# Mutations in an antibody Fv designed against a cyanobacterial FinO-like protein

The antibody Fv covered a largely basic surface of the fertility inhibition FinO-like protein from Cyanobacteriota, made up of a helical face, neighbouring strands and a loop. All structures and binding effects described here were model predictions, and experiments might show otherwise.

Target sequence, possibly one domain of the protein: MQAKSEITLKFSGELPTATPAANKKVEVSLTDQNGIVFTALINAKSWRKAETNTSEFGDWAGAISGKLGQRTDNGFEVVDAGIQIFQKKAKESKPEEGTAVAEAGAAS

Starting design: VH: QVQLQQSAAELARPGASVKMSCKASGYKFTILEMHWVKQRPGQGLEWIGYIDIYFDETEYNQNFKDKTTLTADKSSSTAYMQLNSLTSEDSAVYYCARGSADEVLDYWGQGTLVTVSA VL: DIVLTQSPASLAVSLGQRATISCRASESLSDSDGNKLNWFQQTPGQPPKLLIYGASNLQSGVPARFSGSGSGTDFSLNIHPMEEDDTAMYFCQQSLKTPLTFGGGTKLEIK

The predicted pose of the binder on its target:
């Protein structure tokens, strides 16, 4: 039996480190809470949309998702990777839901 | 708010060069393209080219390749266009326009008028 | 280069009526991401202003009386109801291939 490995890397506050790469791609790097470094190639168009959204939204949360790829020295590649930026809604005035559950829980 | 502020009108003689600026604010200058468009009085709009600041690439309309040079200064969020070997045909308003992530010219500067006269 | 042919060159429309401007491309403007045809408005002394992108998507801040339609080589801009502020030049523009090209423009006036 072979397991399917999918990964979602959540972040907020600032975008991951990014550098231009070949073929109109952007290489993005994230380190998780365990010190594991994930690298992904994101289409430049998707990256530019993410950059634009973070500069134009107020509060936001982000995610990079894809399939777990090859091991690297300090972690893994993420293949078929995409990025999304979500605009956070105004805080609800509801005290009984006193903790916002897990909308953007990953540290970046 | 996204804003593109262009430099003042230029008056030049034939054969001279002018260099105009387009200062961007309200977005991250380095992640998008800056395009340039020419409009002569009573004429339509003509695309000159762009500079892709993120990938450090330029592309020119063939009609302008020997006429123009596009540059940018990341630290001042300013794009520049230089016009060389001016003739009366270069008298026009020149616009900078931001290329969005969807490659659409969504925000424009107010234009820089260039007048070439002897 | 992709040639865009607008029609009519000039159009006069009564307040409250419908104005329709056509743009025909010399080759298809469609790819896997949609139709790469945009519409701009320009009033005298002002830069062009984006109205419609991707043939039919309304730019933020543009009134809903503006709409776009079409695909392939044939596109239209509709304005209904016609308002006094809509007196301007209108340009179609393709973003499928460089060099980016514009239509010759349509002058729209109140009748």
């Amino acid at each position: 039996m072979q397991a399917k490995s999918e990964i979602t890397l959540k972040f907020s506050g600032e975008l991951p480190t990014a550098t231009p790469a070949a073929n109109k791609k952007v290489e993005v790097s994230l380190t998780d809470q365990n010190g594991i470094v994930f690298t992904a190639l994101i289409n430049a168009k998707s990256w530019r949309k993410a950059e634009t959204n973070t500069s134009e939204f107020g509060d936001w949360a982000g995610a990079i998702s894809g399939k777990l790829g090859q091991r690297t020295d300090n972690g893994f590649e993420v293949v078929d990777a995409g990025i999304q930026i979500f605009q956070k809604k105004a805080k609800e005035s509801k005290p009984e839901e006193g903790t916002a559950v897990a909308e953007a829980g990953a540290a970046s | 708010q996204v804003q593109l502020q262009q430099s003042a009108a230029e008056l030049a003689r034939p054969g001279a060069s002018v260099k105009m600026s387009c200062k961007a604010s309200g977005y991250k200058f380095t992640i998008l393209e800056m395009h340039w468009v020419k409009q002569r009085p009573g004429q339509g709009l003509e695309w000159i080219g762009y500079i892709d600041i993120y990938f450090d690439e330029t592309e020119y309309n063939q009609n302008f390749k020997d006429k123009t040079t596009l540059t940018a200064d990341k630290s001042s969020s300013t794009a520049y266009m230089q016009l060389n070997s001016l003739t009366s045909e270069d008298s026009a308003v020149y616009y900078c326009a931001r290329g969005s992530a969807d490659e659409v010219l969504d925000y424009w500067g107010q234009g820089t008028l260039v007048t070439v006269s002897a | 280069d992709i040639v865009l042919t607008q029609s009519p060159a000039s159009l006069a429309v009564s307040l409250g009526q419908r104005a329709t401007i056509s743009c025909r491309a010399s080759e298809s403007l469609s790819d896997s991401d949609g139709n790469k045809l945009n519409w701009f408005q320009q009033t005298p002394g002002q830069p062009p202003k984006l109205l419609i992108y991707g043939a039919s998507n309304l730019q933020s801040g543009v009134p809903a009386r503006f709409s776009g339609s079409g695909s392939g080589t044939d596109f239209s801009l509709n304005i209904h109801p016609m308002e006094e502020d809509d007196t301007a030049m209108y340009f179609c523009q393709q973003s499928l291939k460089t060099p980016l090209t514009f239509g010759g423009g349509t002058k729209l006036e109140i009748k």

Residues were numbered sequentially along each chain. The target's helical face presented A44, K45, R48, K49 and E51, while the strands supplied P20, K25 and V26 and the loop supplied K24. In the starting design, CDR-H1 lay against target R48 and E51, CDR-H2 reached from R48 to the strands, and CDR-H3 covered K45, R48 and K49. The light chain met target K45 through CDR-L1.

## Heavy-chain E33Q and Y54M

E33Q neutralised a CDR-H1 glutamate that grazed target R48, and Y54M replaced a CDR-H2 ring resting on target P20 and V26. In terms of predicted binding, the pair was an improvement over the starting design and was carried forward.

Q33 still only grazed the arginine, whereas M54 lay against target V26 and R48. Heavy-chain D52 lost its salt bridge to target K24. Flexible methionine may have fitted better between strand and helix, although neither mutation was tested alone.

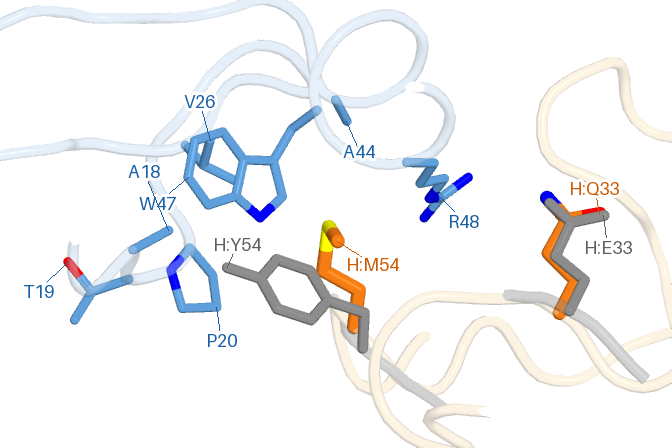
Heavy-chain Y54M and E33Q near target P20, V26 and R48, with old side chains gray, new ones orange and target residues blue. Dashes in these pictures mark polar contacts in a single prediction; the text follows the consensus of the predictions, so the two can differ.

## Heavy-chain K28T and A101E

K28T removed a lysine that leaned on and formed a salt bridge with target E51. A101E put an acid where alanine sat against target R48 and K49. The mutant's predicted engagement with the target faded sharply.

It could not be placed reliably. The lost charge pair, or too little room for glutamate despite its basic neighbours, may have been responsible.

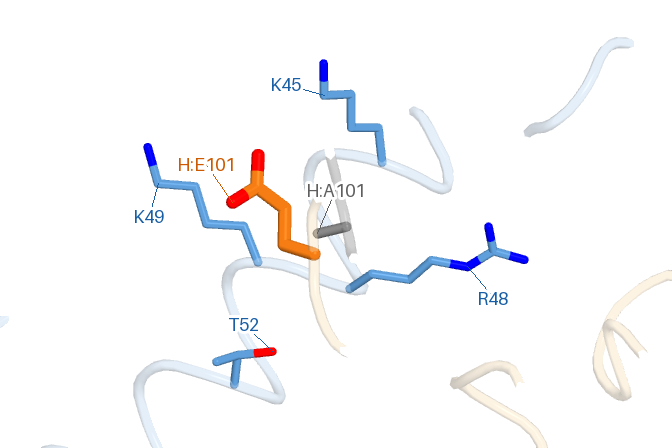
Heavy-chain A101E beside target K45, R48, K49 and T52.

## Heavy-chain I31V, L32Y and F55D

I31V shortened a residue that touched target E51 and made a backbone hydrogen bond to R48. L32Y enlarged a leucine lying on that arginine, and F55D removed a ring contacting target P20, K24, K25 and A44. As far as modelled binding went, the combination was strongly detrimental.

No dependable binding geometry emerged. Aspartate was plausibly a poor cover for proline, alanine and the nonpolar stems of lysines, but the other mutations could also have contributed.

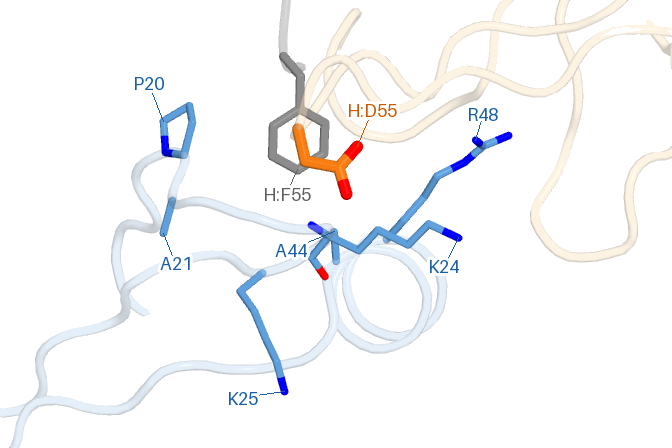
Heavy-chain F55D among target P20, K24, K25 and A44.

## Heavy-chain I31R and D102W

I31R placed a positive charge at the position contacting target R48 and E51, while D102W removed an aspartate paired with target K45 and K49. Against the best design so far, the mutant lost heavily on predicted affinity.

R31 kept the old contacts without gaining a salt bridge, and W102 rested on target K49 and T52. Heavy-chain K28 lost its bridge to target E51, and heavy-chain L32 and M54 came away from R48. New contacts from heavy-chain M54 to target P20 and from light-chain D33 to target K49 apparently did not compensate.

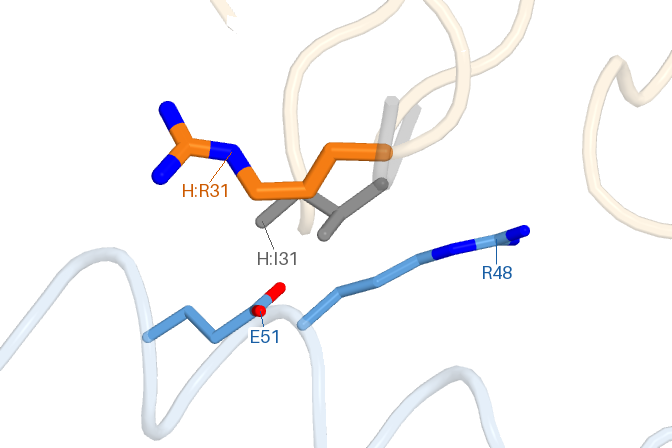
Heavy-chain I31R next to target R48 and E51.

## Heavy-chain I31L and Q33K

I31L moved the branch point of the side chain touching target E51, and Q33K added a charge where glutamine grazed target R48. In terms of computed binding, the pair improved on the best design so far and took its place.

L31 kept its backbone hydrogen bond and E51 contact and also settled against target R48. K33 brought a like charge near that arginine, so its contacts offered no explanation for the gain. A closer leucine fit may have outweighed the repulsion.

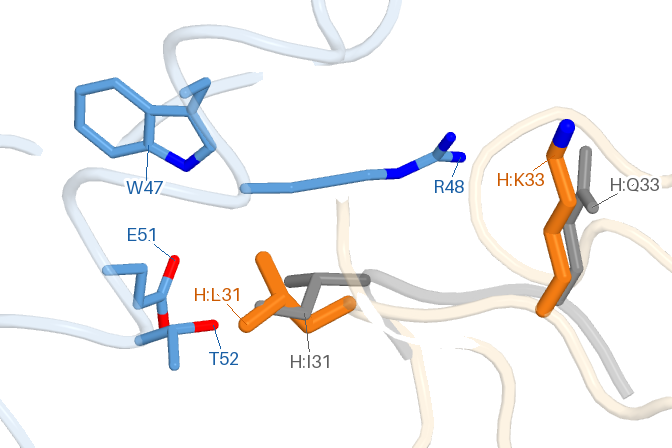
Heavy-chain I31L and Q33K with target W47, R48, E51 and T52.

## Heavy-chain K28A and L32Y

K28A removed the salt bridge to target E51, and L32Y put a ring where leucine met target R48. Engagement with the target was predicted to fade markedly.

The position of the Fv became uncertain. Both mutations echoed earlier losses, so the missing charge and the added bulk remained equally plausible causes.

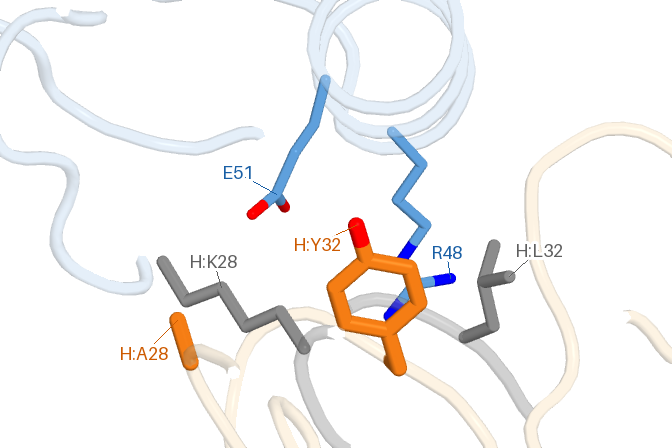
Heavy-chain L32Y and K28A near target R48 and E51.

## Heavy-chain L31T and K33D

L31T put a small polar residue where leucine contacted target R48 and E51, and K33D reversed the charge beside R48. For expected binding, the pair was highly detrimental.

The complex could not be modelled with confidence. Any attraction between aspartate and arginine was seemingly insufficient, perhaps because threonine offered less nonpolar surface to the helix.

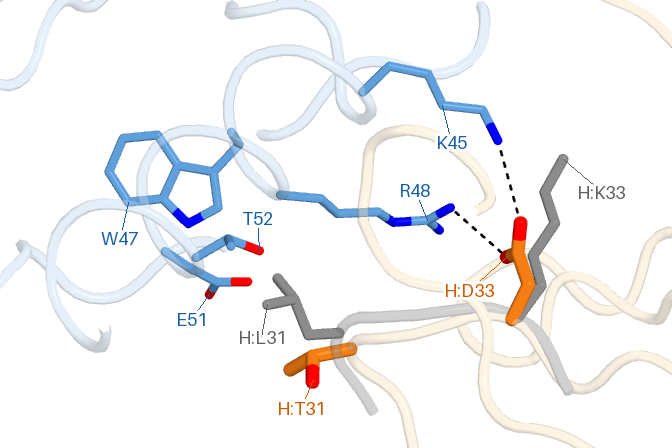
Heavy-chain L31T and K33D facing target K45, R48 and E51.

## Heavy-chain L31D, F55D and A101W

L31D and F55D put acids at the hydrophobic contacts with target R48 and E51 and with the target patch around P20, respectively. A101W enlarged the alanine against target R48 and K49. Against the best design so far, the mutant lost badly on modelled affinity.

No reliable arrangement was found. Stripping nonpolar contacts while crowding the helix could have accounted for this.

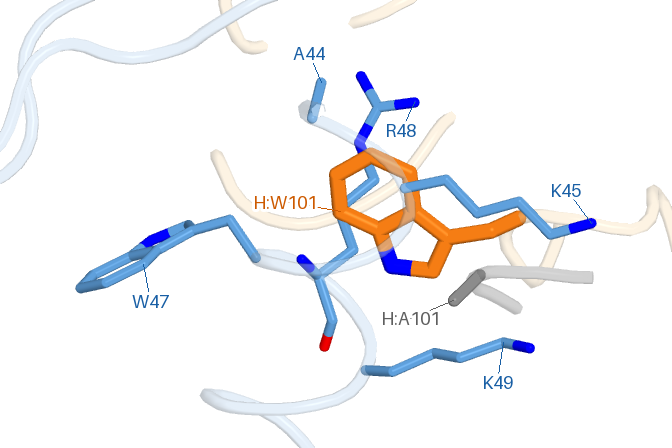
Heavy-chain A101W, overlaid on the earlier design's pose, with target K45, R48 and K49.

## Heavy-chain L31I, D52K and E57N

L31I restored isoleucine beside target R48 and E51. D52K reversed a charge paired with target R48, and E57N removed one paired with target K24. In terms of predicted binding, this was a large step backward from the best design so far.

The new contacts could not be assigned. Because isoleucine had supported binding in earlier models, the CDR-H2 charge changes were the likelier cause.

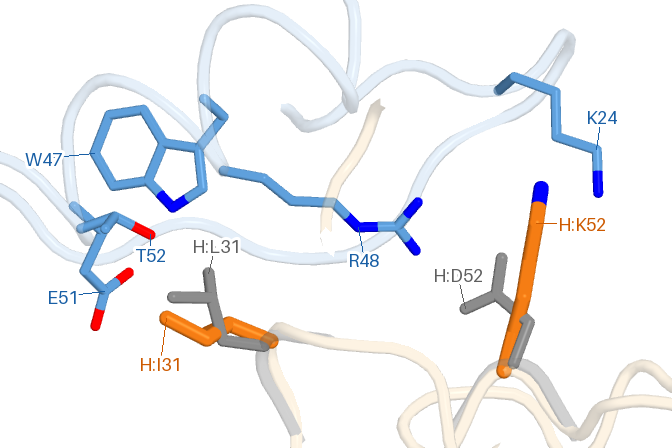
Heavy-chain L31I and D52K, overlaid on the earlier design's pose, near target K24, R48 and E51.

## Heavy-chain D52G and F55Q

D52G deleted the side chain paired with target R48, and F55Q replaced the ring on target P20, K24, K25 and A44. The mutant's modelled engagement fell away steeply.

The Fv adopted a different pose, in which neither new residue held a consistent target contact. This suggested that the acid, the ring or both had helped to set the original orientation.

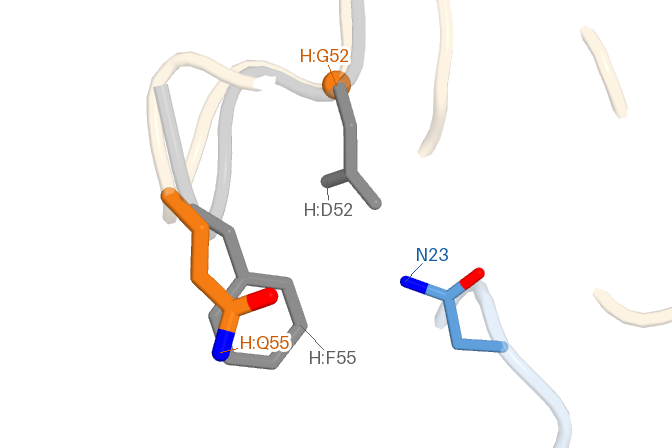
Heavy-chain F55Q and D52G near target N23, with the old binder overlaid on the new pose.

## Heavy-chain K28R and G99L, light-chain D33E

Heavy-chain K28R and light-chain D33E preserved the charges paired with target E51 and K45, respectively. Heavy-chain G99L replaced a CDR-H3 glycine that had no persistent target contact. As far as predicted binding went, the set was beneficial, and the mutant became the best design so far.

R28 both lay against target E51 and bridged to it, while light-chain E33 kept the bridge to K45. L99 made no lasting target contact. Heavy-chain M54 loosened from target R48, and heavy-chain D102 lost its bridge to K45. The longer charged side chains may have reached their partners more easily, or leucine may have restrained the loop.

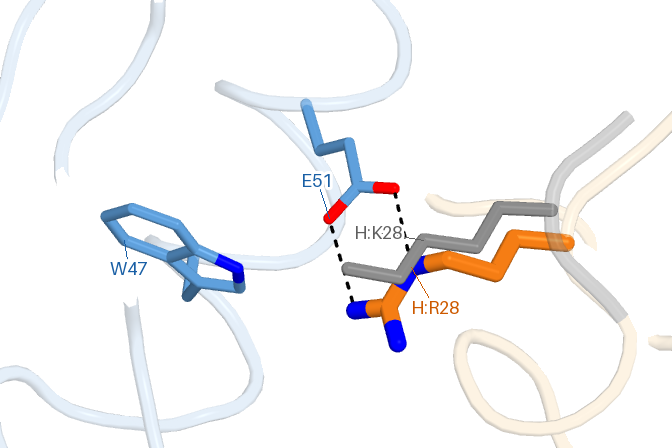
Heavy-chain K28R beside target W47 and E51.

## Heavy-chain L31F and F55Y

L31F introduced a ring where leucine met target R48 and E51, and F55Y added a hydroxyl to the ring on target P20, K24, K25 and A44. Against the best design so far, the mutant lost by a wide margin on computed affinity.

F31 touched target W47 and E51 and kept the backbone hydrogen bond, but no longer rested on R48. Y55 retained target K24 and A44 and hydrogen-bonded to the K25 backbone, but left P20. The new contacts were probably worth less than the close fit they displaced.

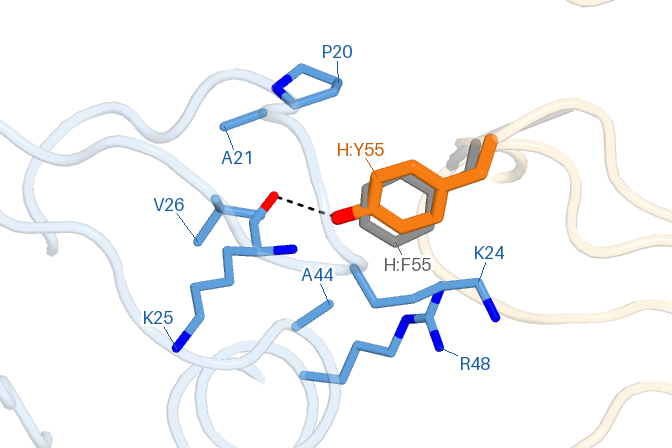
Heavy-chain F55Y among target P20, K24, K25 and A44.

## Heavy-chain L32D, K33R and D52Q

These mutations all surrounded target R48, which L32 and K33 had leaned on and D52 had held in a salt bridge. Expected engagement with the target weakened greatly.

No trustworthy structure resulted. An acid at position 32 apparently could not stand in for the original arrangement of nonpolar contact and charge pairing.

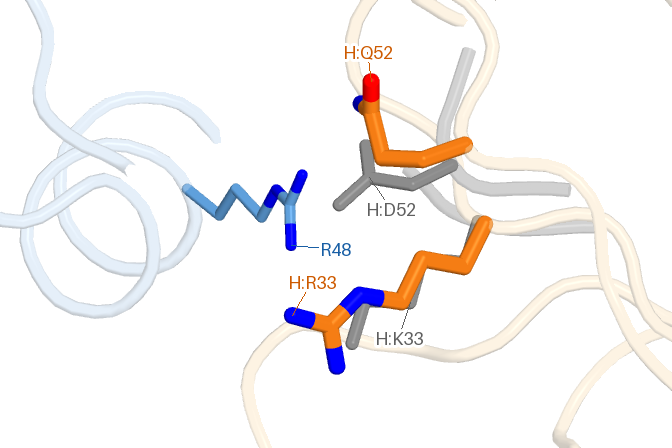
Heavy-chain K33R and D52Q, overlaid on the earlier design's pose, around target R48.

## Heavy-chain L31W, F55I and E103I

L31W enlarged the residue against target R48 and E51, and F55I replaced the ring on the target's P20 patch. E103I removed an acid in marginal contact with target K45. For predicted binding, the combination was severely detrimental.

The binding mode was unresolved. Hydrophobicity alone seemed insufficient, as tryptophan may have been too large and isoleucine too short.

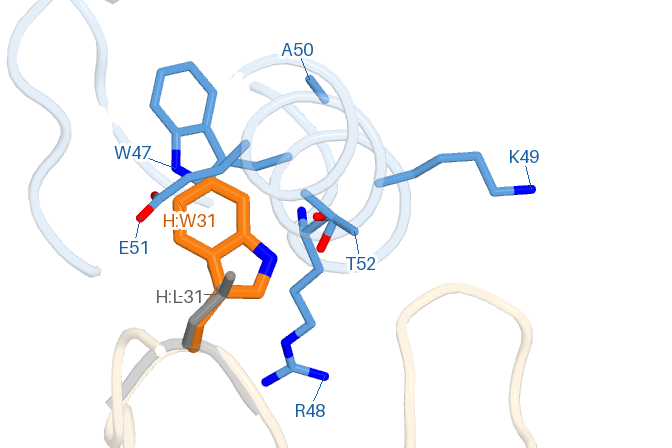
Heavy-chain L31W, overlaid on the earlier design's pose, with target W47, R48 and E51.

## Heavy-chain D52L and M54W

D52L removed the salt bridge to target R48, and M54W enlarged a methionine that by then only brushed target P20, V26, A44 and R48. In terms of modelled binding, the pair was a major step backward from the best design so far.

The Fv found no well-defined placement. Leaving the arginine without its acidic partner was a likely cost, possibly compounded by crowding from tryptophan.

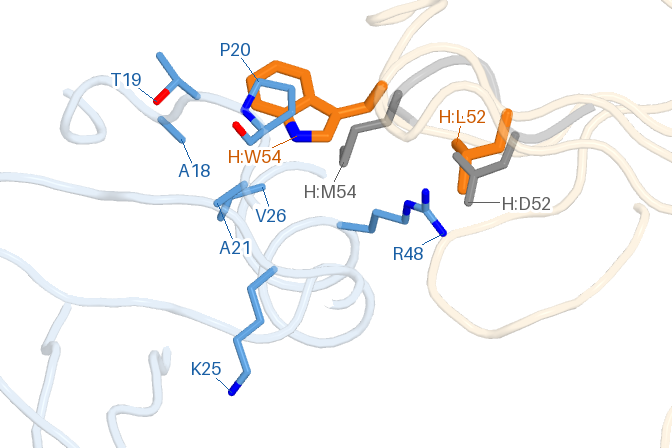
Heavy-chain M54W and D52L, overlaid on the earlier design's pose, near target P20, V26 and R48.

## Heavy-chain K33E, F55M and E103D

K33E reversed the charge lying against target R48, F55M replaced the ring on target P20, K24, K25 and A44, and E103D shortened the acid grazing target K45. The mutant's computed engagement faded substantially.

Heavy-chain E33 and D103 formed salt bridges to target R48 and K45, respectively, and heavy-chain M54 regained R48. However, M55 retained only target P20 and K24, and light-chain K36 came near the like-charged K45. The added bridges may not have repaid the smaller nonpolar contact and this repulsion.

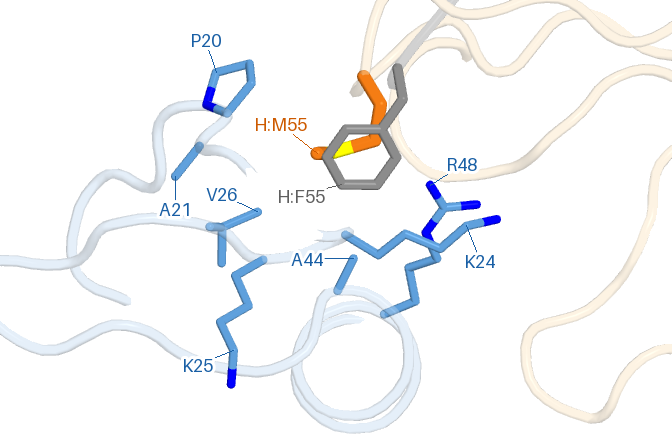
Heavy-chain F55M with target P20, K24, K25 and A44.

## Heavy-chain R28L, F55V and D102E

R28L removed the charged partner of target E51, F55V shrank the residue on the target's P20 patch, and D102E lengthened the acid paired with target K49. Against the best design so far, the mutant lost heavily on predicted affinity.

Its contacts were too uncertain to interpret, although the result agreed with earlier losses involving heavy-chain positions 28 and 55.

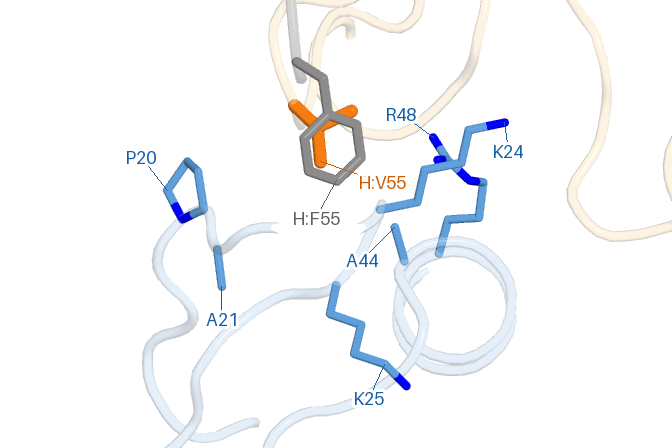
Heavy-chain F55V near target P20, K24, K25 and A44.

## Heavy-chain K28R, I31L, E33K, Y54M and G99L with light-chain D33E

The best design overall carried these mutations and was predicted to bind far better than the starting design, with a confidently modelled interface.

Final design: VH: QVQLQQSAAELARPGASVKMSCKASGYRFTLLKMHWVKQRPGQGLEWIGYIDIMFDETEYNQNFKDKTTLTADKSSSTAYMQLNSLTSEDSAVYYCARLSADEVLDYWGQGTLVTVSA VL: DIVLTQSPASLAVSLGQRATISCRASESLSDSEGNKLNWFQQTPGQPPKLLIYGASNLQSGVPARFSGSGSGTDFSLNIHPMEEDDTAMYFCQQSLKTPLTFGGGTKLEIK

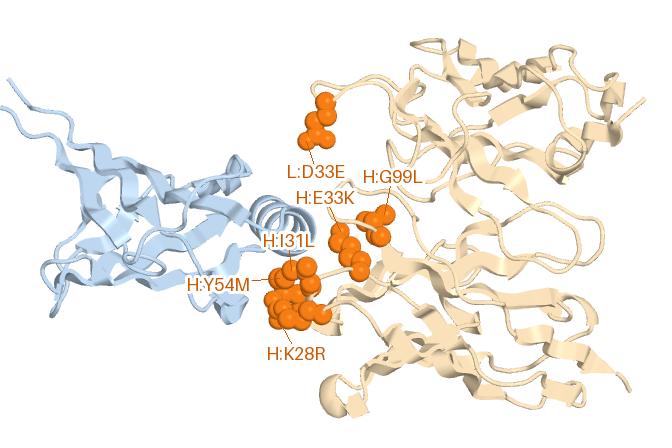
The whole final complex, with the target pale blue, the binder pale orange and side chains that differ from the start as orange spheres.

The predictions favored a binder that enclosed target R48, with medium-sized aliphatic residues at heavy-chain 31 and 32, aspartate at 52 and a small alanine at 101. Lysine at heavy-chain 33 was accommodated despite its charge. Phenylalanine at heavy-chain 55 covered target P20, K24, K25 and A44. Around this core, the favored salt bridges joined heavy-chain R28 to target E51, heavy-chain D102 to target K49 and light-chain E33 to target K45.

In the heavy chain, the predictions disfavored replacing F55 or D52, removing the positive charge at 28, and placing bulky rings at 31, 32, 101 or 102. Because mutations always came in groups, these preferences were inferences rather than isolated effects. Although the target surface was basic, the models favored keeping acids where they already had partners and leaving closely fitted nonpolar contacts intact.